The starting design is a nanobody that lies against its target, the Mth938-like domain-containing protein from Profftella, using its framework as well as its CDR2 and CDR3 loops. Nothing here rests on a binding measurement: every structure and every effect is a prediction.

The target's sequence: MELKKIINTKHQTIVAYTNYGVKFRNGIFYTKSFLVSPEIDPIFWSINKYNFLTKKDFIHISKFNPSVVILGTGNIQHFIHPKLTYILTQKNIGIECMNNQAACRTYNILVSDDIKAMLALILD

The starting nanobody's sequence: QVQLQESGGGLVQAGGSLRLSCAASGSIDTDRGRTWYRQAPGKQREWVATMQRNGQPVYASSVEGRFTLSRDNAKNTVYLQMNSLKPEDTAVYYCNLKKYGGSYWGQGTQVTVSS

Backbone model:
Amino acid sequence: MELKKIINTKHQTIVAYTNYGVKFRNGIFYTKSFLVSPEIDPIFWSINKYNFLTKKDFIHISKFNPSVVILGTGNIQHFIHPKLTYILTQKNIGIECMNNQAACRTYNILVSDDIKAMLALILD
Amino acid sequence: QVQLQESGGGLVQAGGSLRLSCAASGSIDTDRGRTWYRQAPGKQREWVATMQRNGQPVYASSVEGRFTLSRDNAKNTVYLQMNSLKPEDTAVYYCNLKKYGGSYWGQGTQVTVSS
């Protein structure tokens, strides 16, 4: 009988962030916005600028019930109006907005600490 | 070690229905989530729906309202009920389970929707 141990590698961790996209440890390179969490591989996301975000986007994200959402808003951090993210607050889901490089680093740290984070990364 | 087996694929006319099953065997936590992906020839693998660990399903917008996830924890099986099928739903459907120490995939089941 062979027992599987808790993951000693992170298949969903990000190994590179560039102006052209994001590379994951499994070698796949993403050039369009995506959602990712420990339970799923990256899901393509049609939002390409932070100002196109709507309440519907955050309602969708909330259905994944993460502990925290890390929102990368682009090369610089942008403020997201609280009315858009209210559903997350109602469900006690944290949200942290930051630039994309910081978002990728933060996501990797949280996943390595076994926190159920969702990375929502906006790539233009 | 976990093994996943998809079943329930086939040929169906547009507007029809199919029910896919993803049965898991081996050493698993029965409350683990299960995710369905699909891949049409020449296209990237596409996320379809996730049955989360807590039992709450999430769907891609292209299938929401037509596809329904359910699960039977006693059989360690997740079902994808696919209604109102369209030719663009034609693909190989894959089941995926992520567990500490690994990511597990089934071999896929073909769904073909004729017009």

Residues are numbered consecutively along each chain, with no antibody scheme. The nanobody's Trp47 rests against the target's Ile43, His60 and Phe64, its Gln52 and Val58 meet target Lys63 and Phe64, and its Glu64 forms a salt bridge with that lysine. At an acidic loop of the target, the nanobody's Tyr37, Thr50 and Lys98 between them engage target Glu39, Ile40 and Asp41. This design is the current lead, and each mutant is made from whichever nanobody leads at the time.

What happens with leucine in place of Tyr100 and tyrosine in place of Gly101? Both lie in CDR3, where Tyr100 only grazes the target's Asp114 and Gly101 has no lasting contact. The mutant ranks worse, and it cannot be placed on the target with confidence. A rigid ring may be awkward at position 101, though either mutation could be responsible.

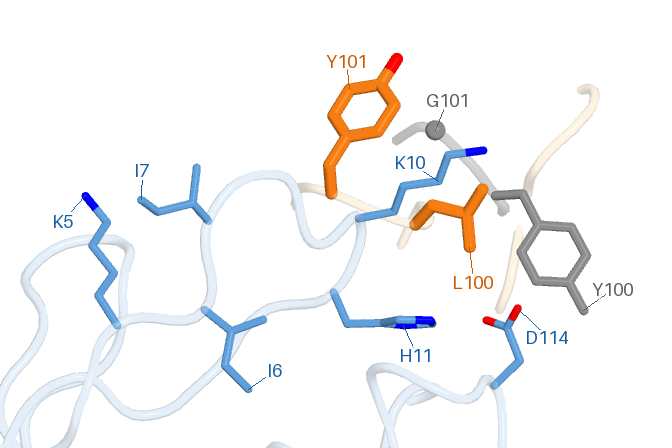
Leucine in place of Tyr100 and tyrosine in place of Gly101, with old side chains gray, new ones orange and target residues, including Lys10, His11 and Asp114, blue. Each close-up shows one of several predicted models, with close polar atoms joined by dashes; the text counts only contacts that most of the models share.

What about arginine in place of Tyr100, with threonine in place of Gly102, another CDR3 residue without a steady partner? The pair is predicted to be harmless but no help, so the lead stays. Arg100 brushes the target's Thr9 and Lys10, and the nanobody's Lys98 gains a hydrogen bond to the backbone of target Ile40. Trading one glancing contact for another apparently matters little.

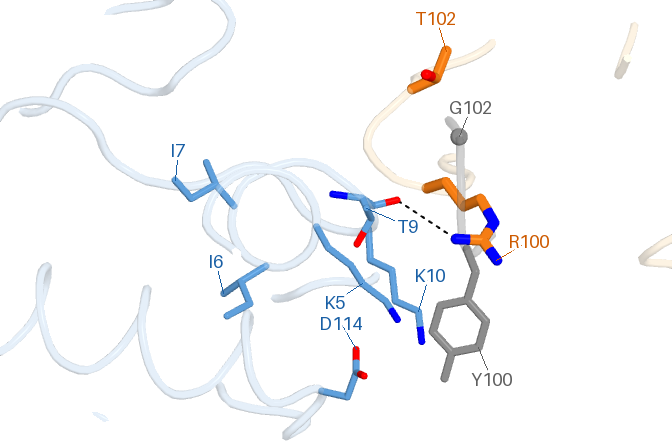
Arginine in place of Tyr100 and threonine in place of Gly102, with target Thr9, Lys10 and Asp114.

Can CDR3 take arginine in place of Lys98, along with leucine in place of Tyr100? Lys98 lies against the target's Glu39 and Ile40 and forms a salt bridge with its Asp41. Predicted affinity falls. Arg98 keeps that bridge and hydrogen-bonds to the backbone of target Pro38, while Leu100 meets target Lys10, but the nanobody shifts. These reasonable-looking contacts do not explain the loss.

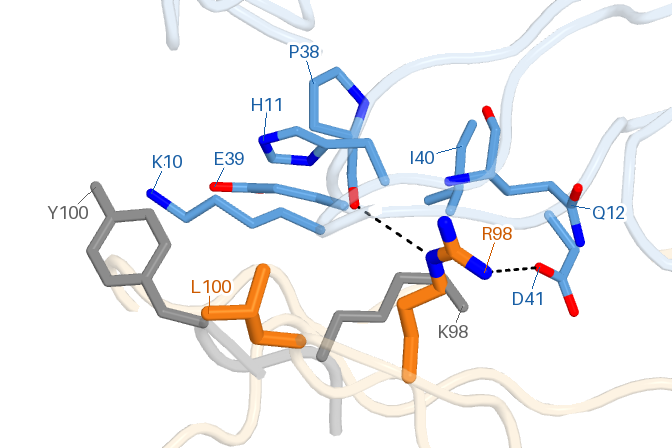
Arginine in place of Lys98 and leucine in place of Tyr100, with target Lys10, Pro38, Ile40 and Asp41.

What comes of methionine in place of Val58, tryptophan in place of Lys98, aspartate in place of Tyr100 and arginine in place of Gly102? The main contacts at stake are those of Val58, in CDR2, with target Lys63 and Phe64, and of Lys98 with the acidic loop. This mutant ranks far worse, and no reliable pose emerges. Tryptophan cannot form a salt bridge, which is one plausible cause among several.

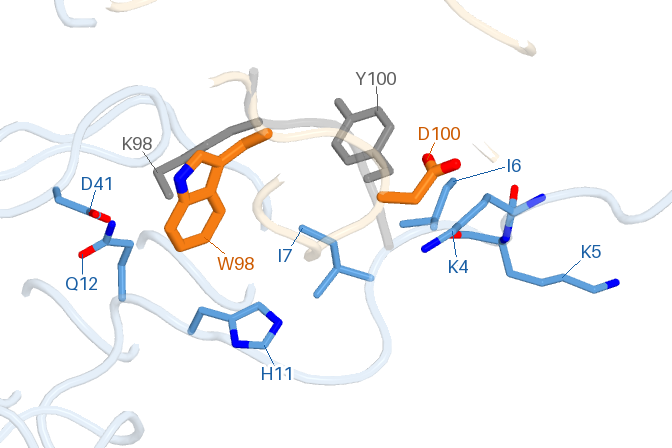
Tryptophan in place of Lys98 and aspartate in place of Tyr100, laid onto the earlier design's pose, with target His11, Gln12 and Asp41.

How does the nanobody fare with proline in place of Gly33 and arginine in place of Tyr100? Gly33, in CDR1, has no steady hold on the target, and Tyr100 only skims target Asp114. Predicted affinity rises, and this mutant becomes the current lead. The pose shifts, with Pro33 against the target's Glu39 and Arg100 just reaching its Lys10. Proline restricts a backbone that glycine leaves flexible, so it may steady CDR1, though the two mutations are not tested apart.

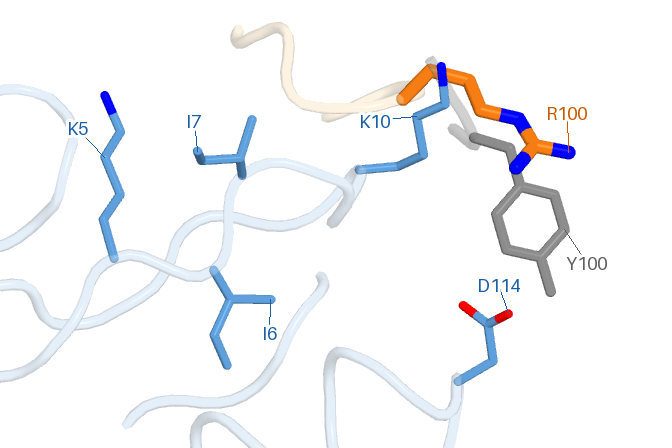
Arginine in place of Tyr100, with target Lys10 and Asp114.

What does tyrosine in place of Ser103 do, where the CDR3 serine lightly touches the target's Asp41? It is predicted to impair binding severely. The mutant finds no convincing position, which suggests that there is too little room for a large ring beside the acidic loop.

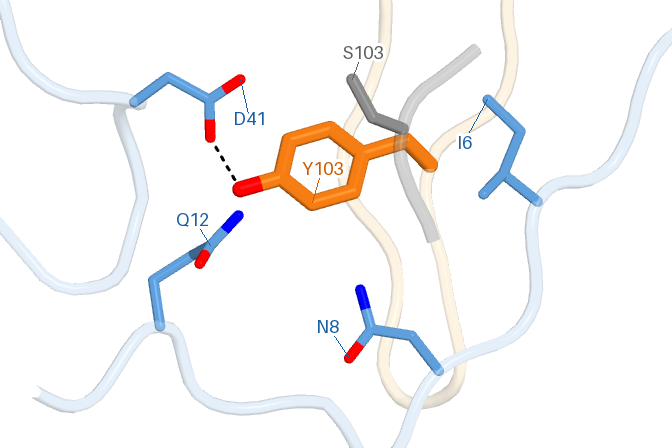
Tyrosine in place of Ser103, with target Asn8, Gln12 and Asp41.

What if we have phenylalanine in place of Pro33, glycine in place of Asn54, leucine in place of Gly101 and glycine in place of Ser103? Pro33 rests on target Glu39, Gly101 shares a backbone hydrogen bond with target Lys10, and Asn54 (in CDR2) and Ser103 graze target Asn65 and Asp41, respectively. Predicted affinity is far lower, with no dependable pose. All three loops change together, so the cause cannot be singled out.

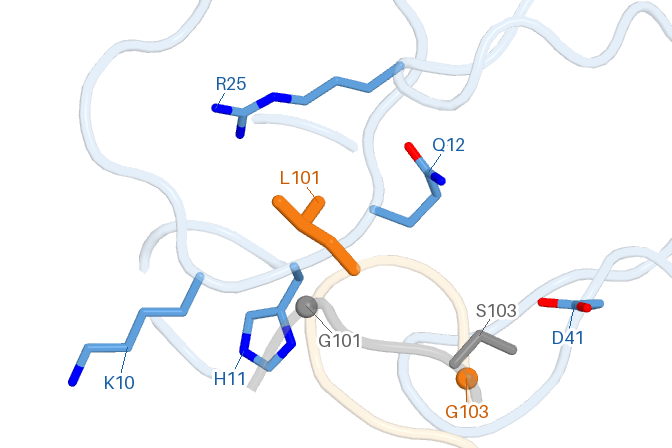
Leucine in place of Gly101 and glycine in place of Ser103, with target Lys10, His11 and Asp41.

And leucine in place of Pro33 alone, offering the target's Glu39 a different nonpolar neighbor? The mutation is predicted to be very harmful, and the nanobody no longer settles clearly on the target. Leucine is larger and lacks the ring that constrains the backbone, so compactness or rigidity probably matters here.

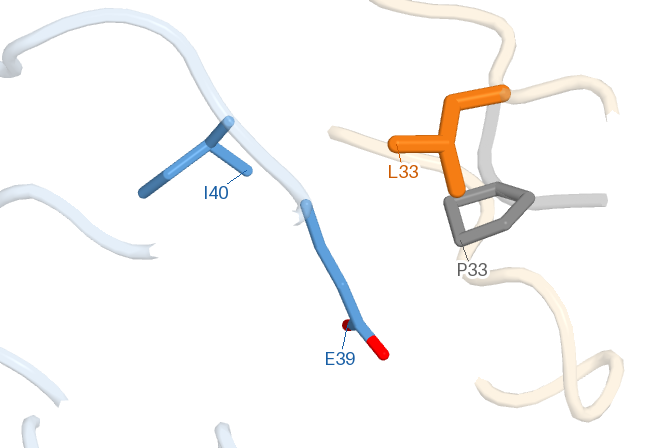
Leucine in place of Pro33, with target Glu39 and Ile40.

What follows from serine in place of Pro33, serine in place of Thr50, alanine in place of Val58 and leucine in place of Gly101? In that order, the old residues touch the target's Glu39, its Ile40, its Lys63 and Phe64, and the backbone of its Lys10. The mutant ranks far worse and has no trustworthy pose. Trimming several packing side chains may leave gaps, but no single mutation can be blamed.

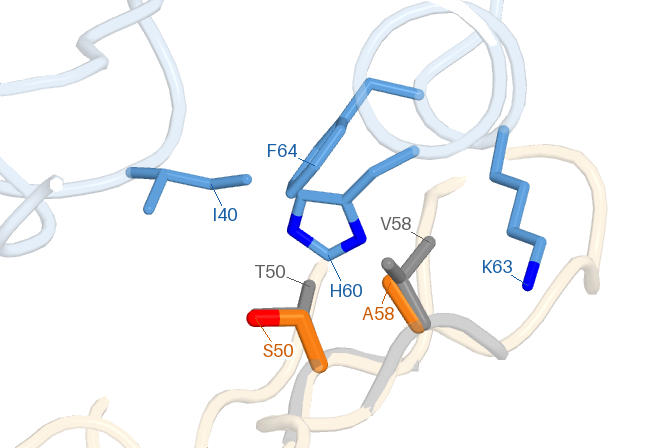
Alanine in place of Val58 and serine in place of Thr50, laid onto the earlier design's pose, with target Ile40, Lys63 and Phe64.

Does threonine in place of Val58 make a difference? It has nearly the shape of the valine, which sits against the target's Lys63 and Phe64. Predicted affinity falls steeply, and the placement becomes uncertain. Threonine swaps a methyl for a hydroxyl, probably a poor match for a phenyl ring and the hydrocarbon stretch of a lysine.

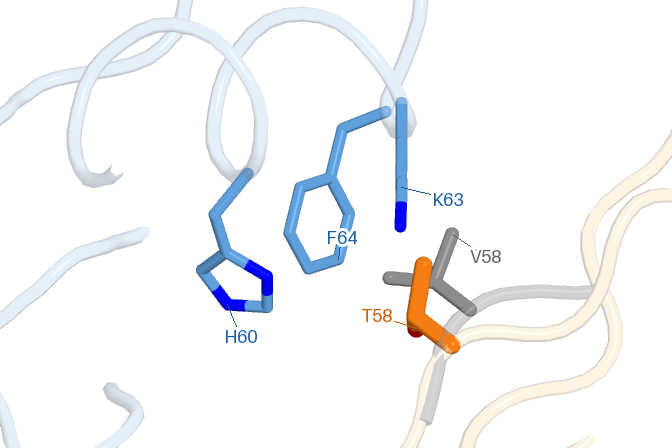
Threonine in place of Val58, with target His60, Lys63 and Phe64.

What if threonine in place of Val58 comes with arginine in place of Ser103, the serine at the edge of the target's Asp41? This mutant also ranks far worse than the current lead, again without a clear pose. Arginine could in principle pair with the aspartate, but there is no sign of rescue. Since Thr58 alone is enough for a large loss, we learn little about Arg103.

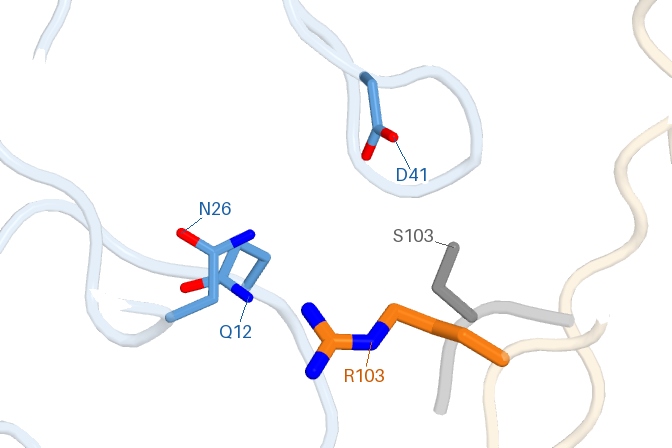
Arginine in place of Ser103, laid onto the earlier design's pose, with target Gln12, Asn26 and Asp41.

How about histidine in place of Arg100, which only just reaches the target's Lys10? Predicted affinity is about the same, and the lead keeps its arginine. His100 skims target Asn8, Thr9 and Lys10, so neither side chain seems to contribute much in this pose.

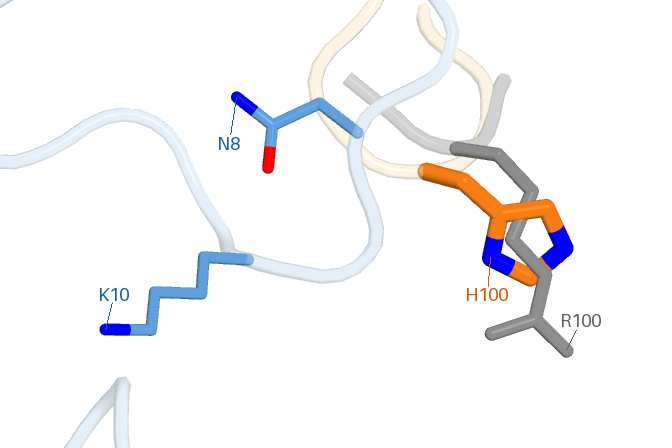
Histidine in place of Arg100, with target Asn8 and Lys10.

What would you expect from methionine in place of Gln52, leucine in place of Asn96, tyrosine in place of Arg100 and glutamine in place of Gly101? Gln52, in CDR2, hydrogen-bonds to the backbone of target Lys63 and leans on target Phe64. In CDR3, Asn96 has no steady partner, Arg100 grazes target Lys10, and Gly101 bonds to that lysine's backbone.

The set is predicted to improve binding, and all four mutations pass into the current lead. Met52 lies against the target's Ile40 and Phe64, Leu96 brushes its Asp41, Tyr100 rests on its Lys10, and Gln101 meets its His11 and hydrogen-bonds to its Arg25. Elsewhere in the nanobody, Arg32 gains a salt bridge with target Glu39 and Lys98 reaches target Pro38, while Thr50 leaves target Ile40. A flexible nonpolar methionine plausibly suits two hydrophobic neighbors, and glutamine a polar edge, but the gain belongs to the set.

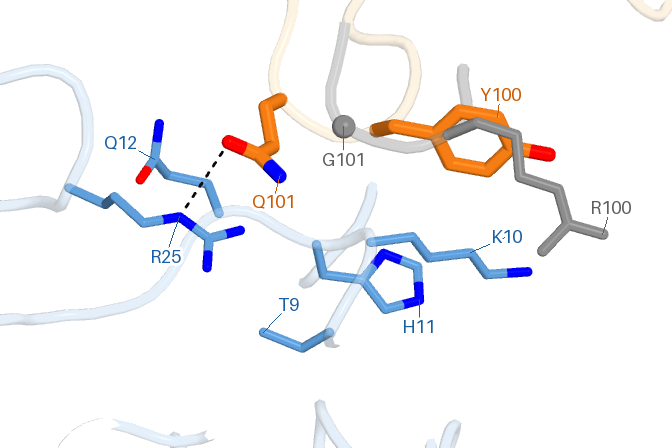
Glutamine in place of Gly101 and tyrosine in place of Arg100, with target Lys10, His11 and Arg25.

Where do we land with serine in place of Arg32, glutamate in place of Gln56, arginine in place of Leu96 and tryptophan in place of Lys98? Arg32 and Lys98 form salt bridges with the target's Glu39 and Asp41, while Gln56 and Leu96 lightly touch its Lys63 and Asp41. The combination is predicted to be very harmful, leaving no credible pose. Losing the bridges to the acidic loop is a likely reason, though not an isolated one.

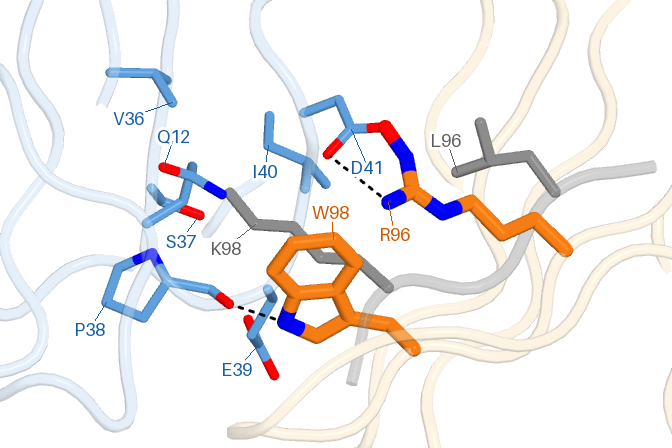
Tryptophan in place of Lys98 and arginine in place of Leu96, with target Pro38, Glu39, Ile40 and Asp41.

What is the effect of tyrosine in place of Gln56 and glutamate in place of Tyr100? Gln56, in CDR2, grazes the target's Lys63, and Tyr100 lies along its Lys10. Predicted affinity is much lower, and the mutant cannot be positioned reliably. Glutamate might seem a natural partner for lysine, but perhaps the ring's packing is worth more, or the new tyrosine crowds CDR2.

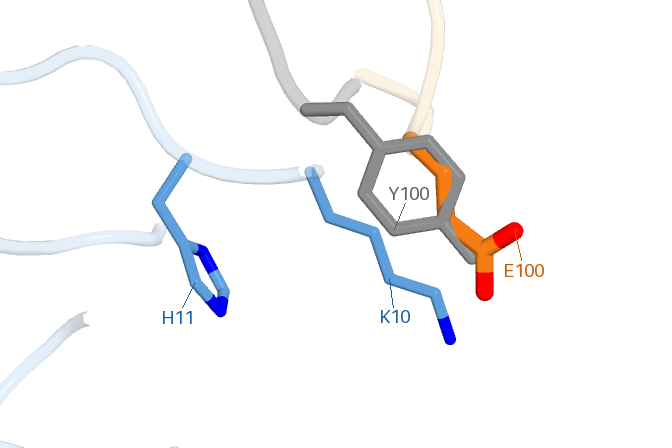
Glutamate in place of Tyr100, with target Lys10 and His11.

What about asparagine in place of Asp31, a CDR1 residue with no steady target contact? The mutation is predicted to be helpful, and it joins the current lead. Asn31 has no steady contact either, so direct contacts do not explain the gain. Removing a negative charge may ease the approach to the target's acidic loop.

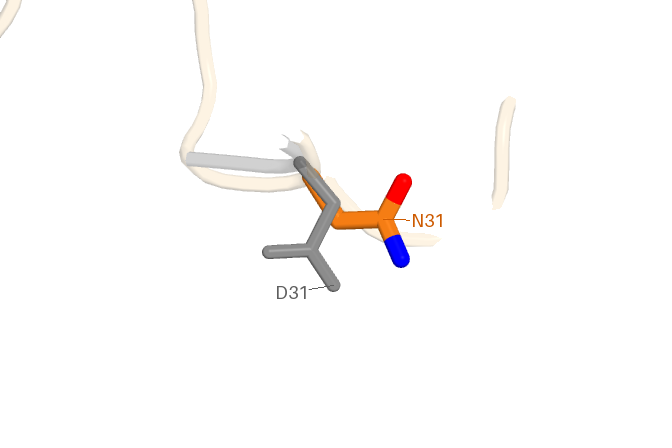
Asparagine in place of Asp31, with no target residue close enough to be drawn.

How does a mutant do with serine in place of Arg53, isoleucine in place of Val58, isoleucine in place of Leu96 and glycine in place of Ser103? In the current lead, Arg53 of CDR2 forms a salt bridge with target Glu39, and Val58 still meets target Lys63 and Phe64. Leu96 presses against target Asp41, to which Ser103 hydrogen-bonds. The mutant ranks far worse, with no well-defined pose. The missing polar side chains could account for this, as could a poor fit of either isoleucine.

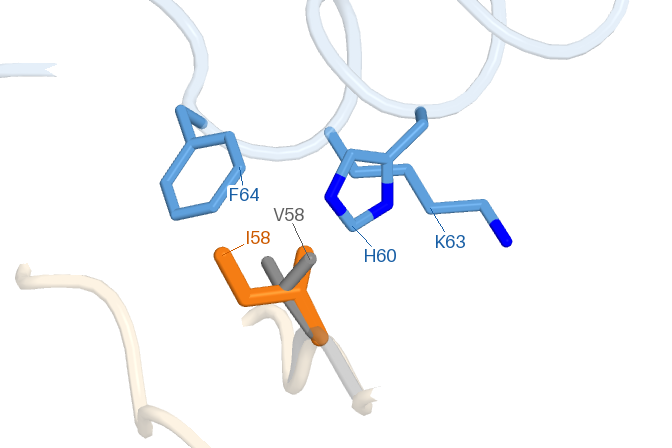
Isoleucine in place of Val58, laid onto the earlier design's pose, with target His60, Lys63 and Phe64.

What happens with glycine in place of Gln101, restoring the starting residue? The glutamine now lies against the target's Lys10 and His11 and hydrogen-bonds to the backbones of its Thr9 and Lys10. Predicted affinity falls. Gly101 keeps only the backbone bond to target Lys10, while the nanobody's Tyr37 loses a hydrogen bond to the backbone of target Pro42 and Leu96 loses its packing against target Asp41. This single mutation shows that the glutamine contributes in the prediction, perhaps by helping to seat the wider interface.

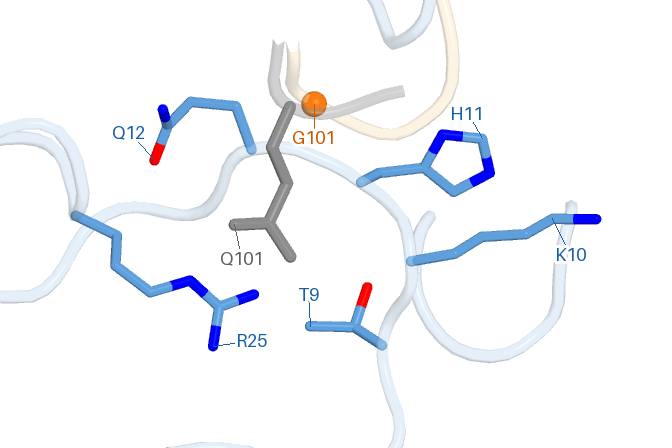
Glycine in place of Gln101, with target Thr9, Lys10 and His11.

And isoleucine in place of Ser103, the serine that hydrogen-bonds to the target's Asp41? It is predicted to impair binding. Ile103 only brushes target Asn26 and Asp41, and although Pro33 gains contact with target Ile40, the aspartate loses both its packing with Leu96 and its salt bridge with Lys98. A branched nonpolar side chain probably disturbs the arrangement around that charge.

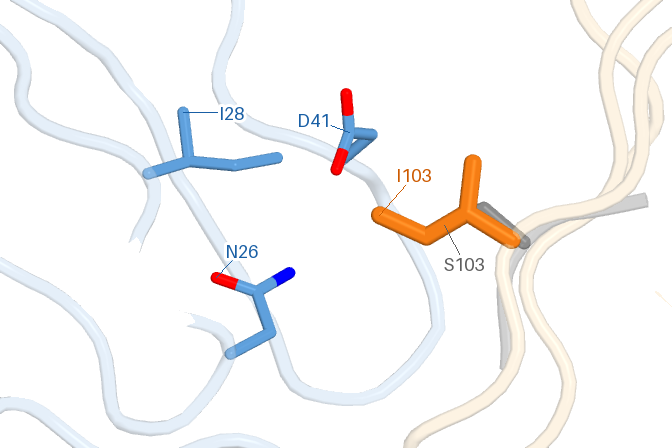
Isoleucine in place of Ser103, with target Asn26, Ile28 and Asp41.

The best design overall is therefore the lead that acquires Asn31. It ranks far better than the start, and its interface is predicted with confidence. It carries asparagine in place of Asp31, proline in place of Gly33, methionine in place of Gln52, leucine in place of Asn96 and glutamine in place of Gly101, with position 100 back at tyrosine.

Its sequence: QVQLQESGGGLVQAGGSLRLSCAASGSIDTNRPRTWYRQAPGKQREWVATMMRNGQPVYASSVEGRFTLSRDNAKNTVYLQMNSLKPEDTAVYYCLLKKYQGSYWGQGTQVTVSS

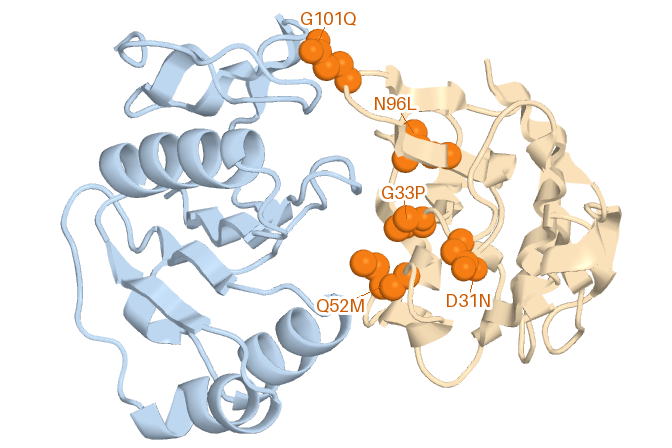
The whole final complex, with the target pale blue, the nanobody pale orange and the side chains that differ from the start as orange spheres.

So what does this target want from a binder? At its acidic loop, the predictions favor positive charge: Arg32 and Arg53 pair with target Glu39, and Lys98 with target Asp41. Around them they favor a compact proline at position 33, a small hydrogen-bonding serine at 103 and neutral asparagine over aspartate at 31, with Leu96 adding packing. Around the target's Phe64, they favor nonpolar side chains, supplied by Trp47, Met52 and Val58, with Glu64 pairing with target Lys63 alongside. Along the target's Thr9 to His11, they favor glutamine at position 101, which both packs and hydrogen-bonds. Position 100 is more forgiving, accommodating tyrosine, arginine or histidine.

The clearest things to avoid, each predicted to weaken binding on its own, are threonine at 58, leucine at 33, tyrosine or isoleucine at 103, and a return to glycine at 101. Replacing Lys98 or putting an acidic residue at 100 also looks unfavorable, though that evidence comes only from mutants carrying other changes as well.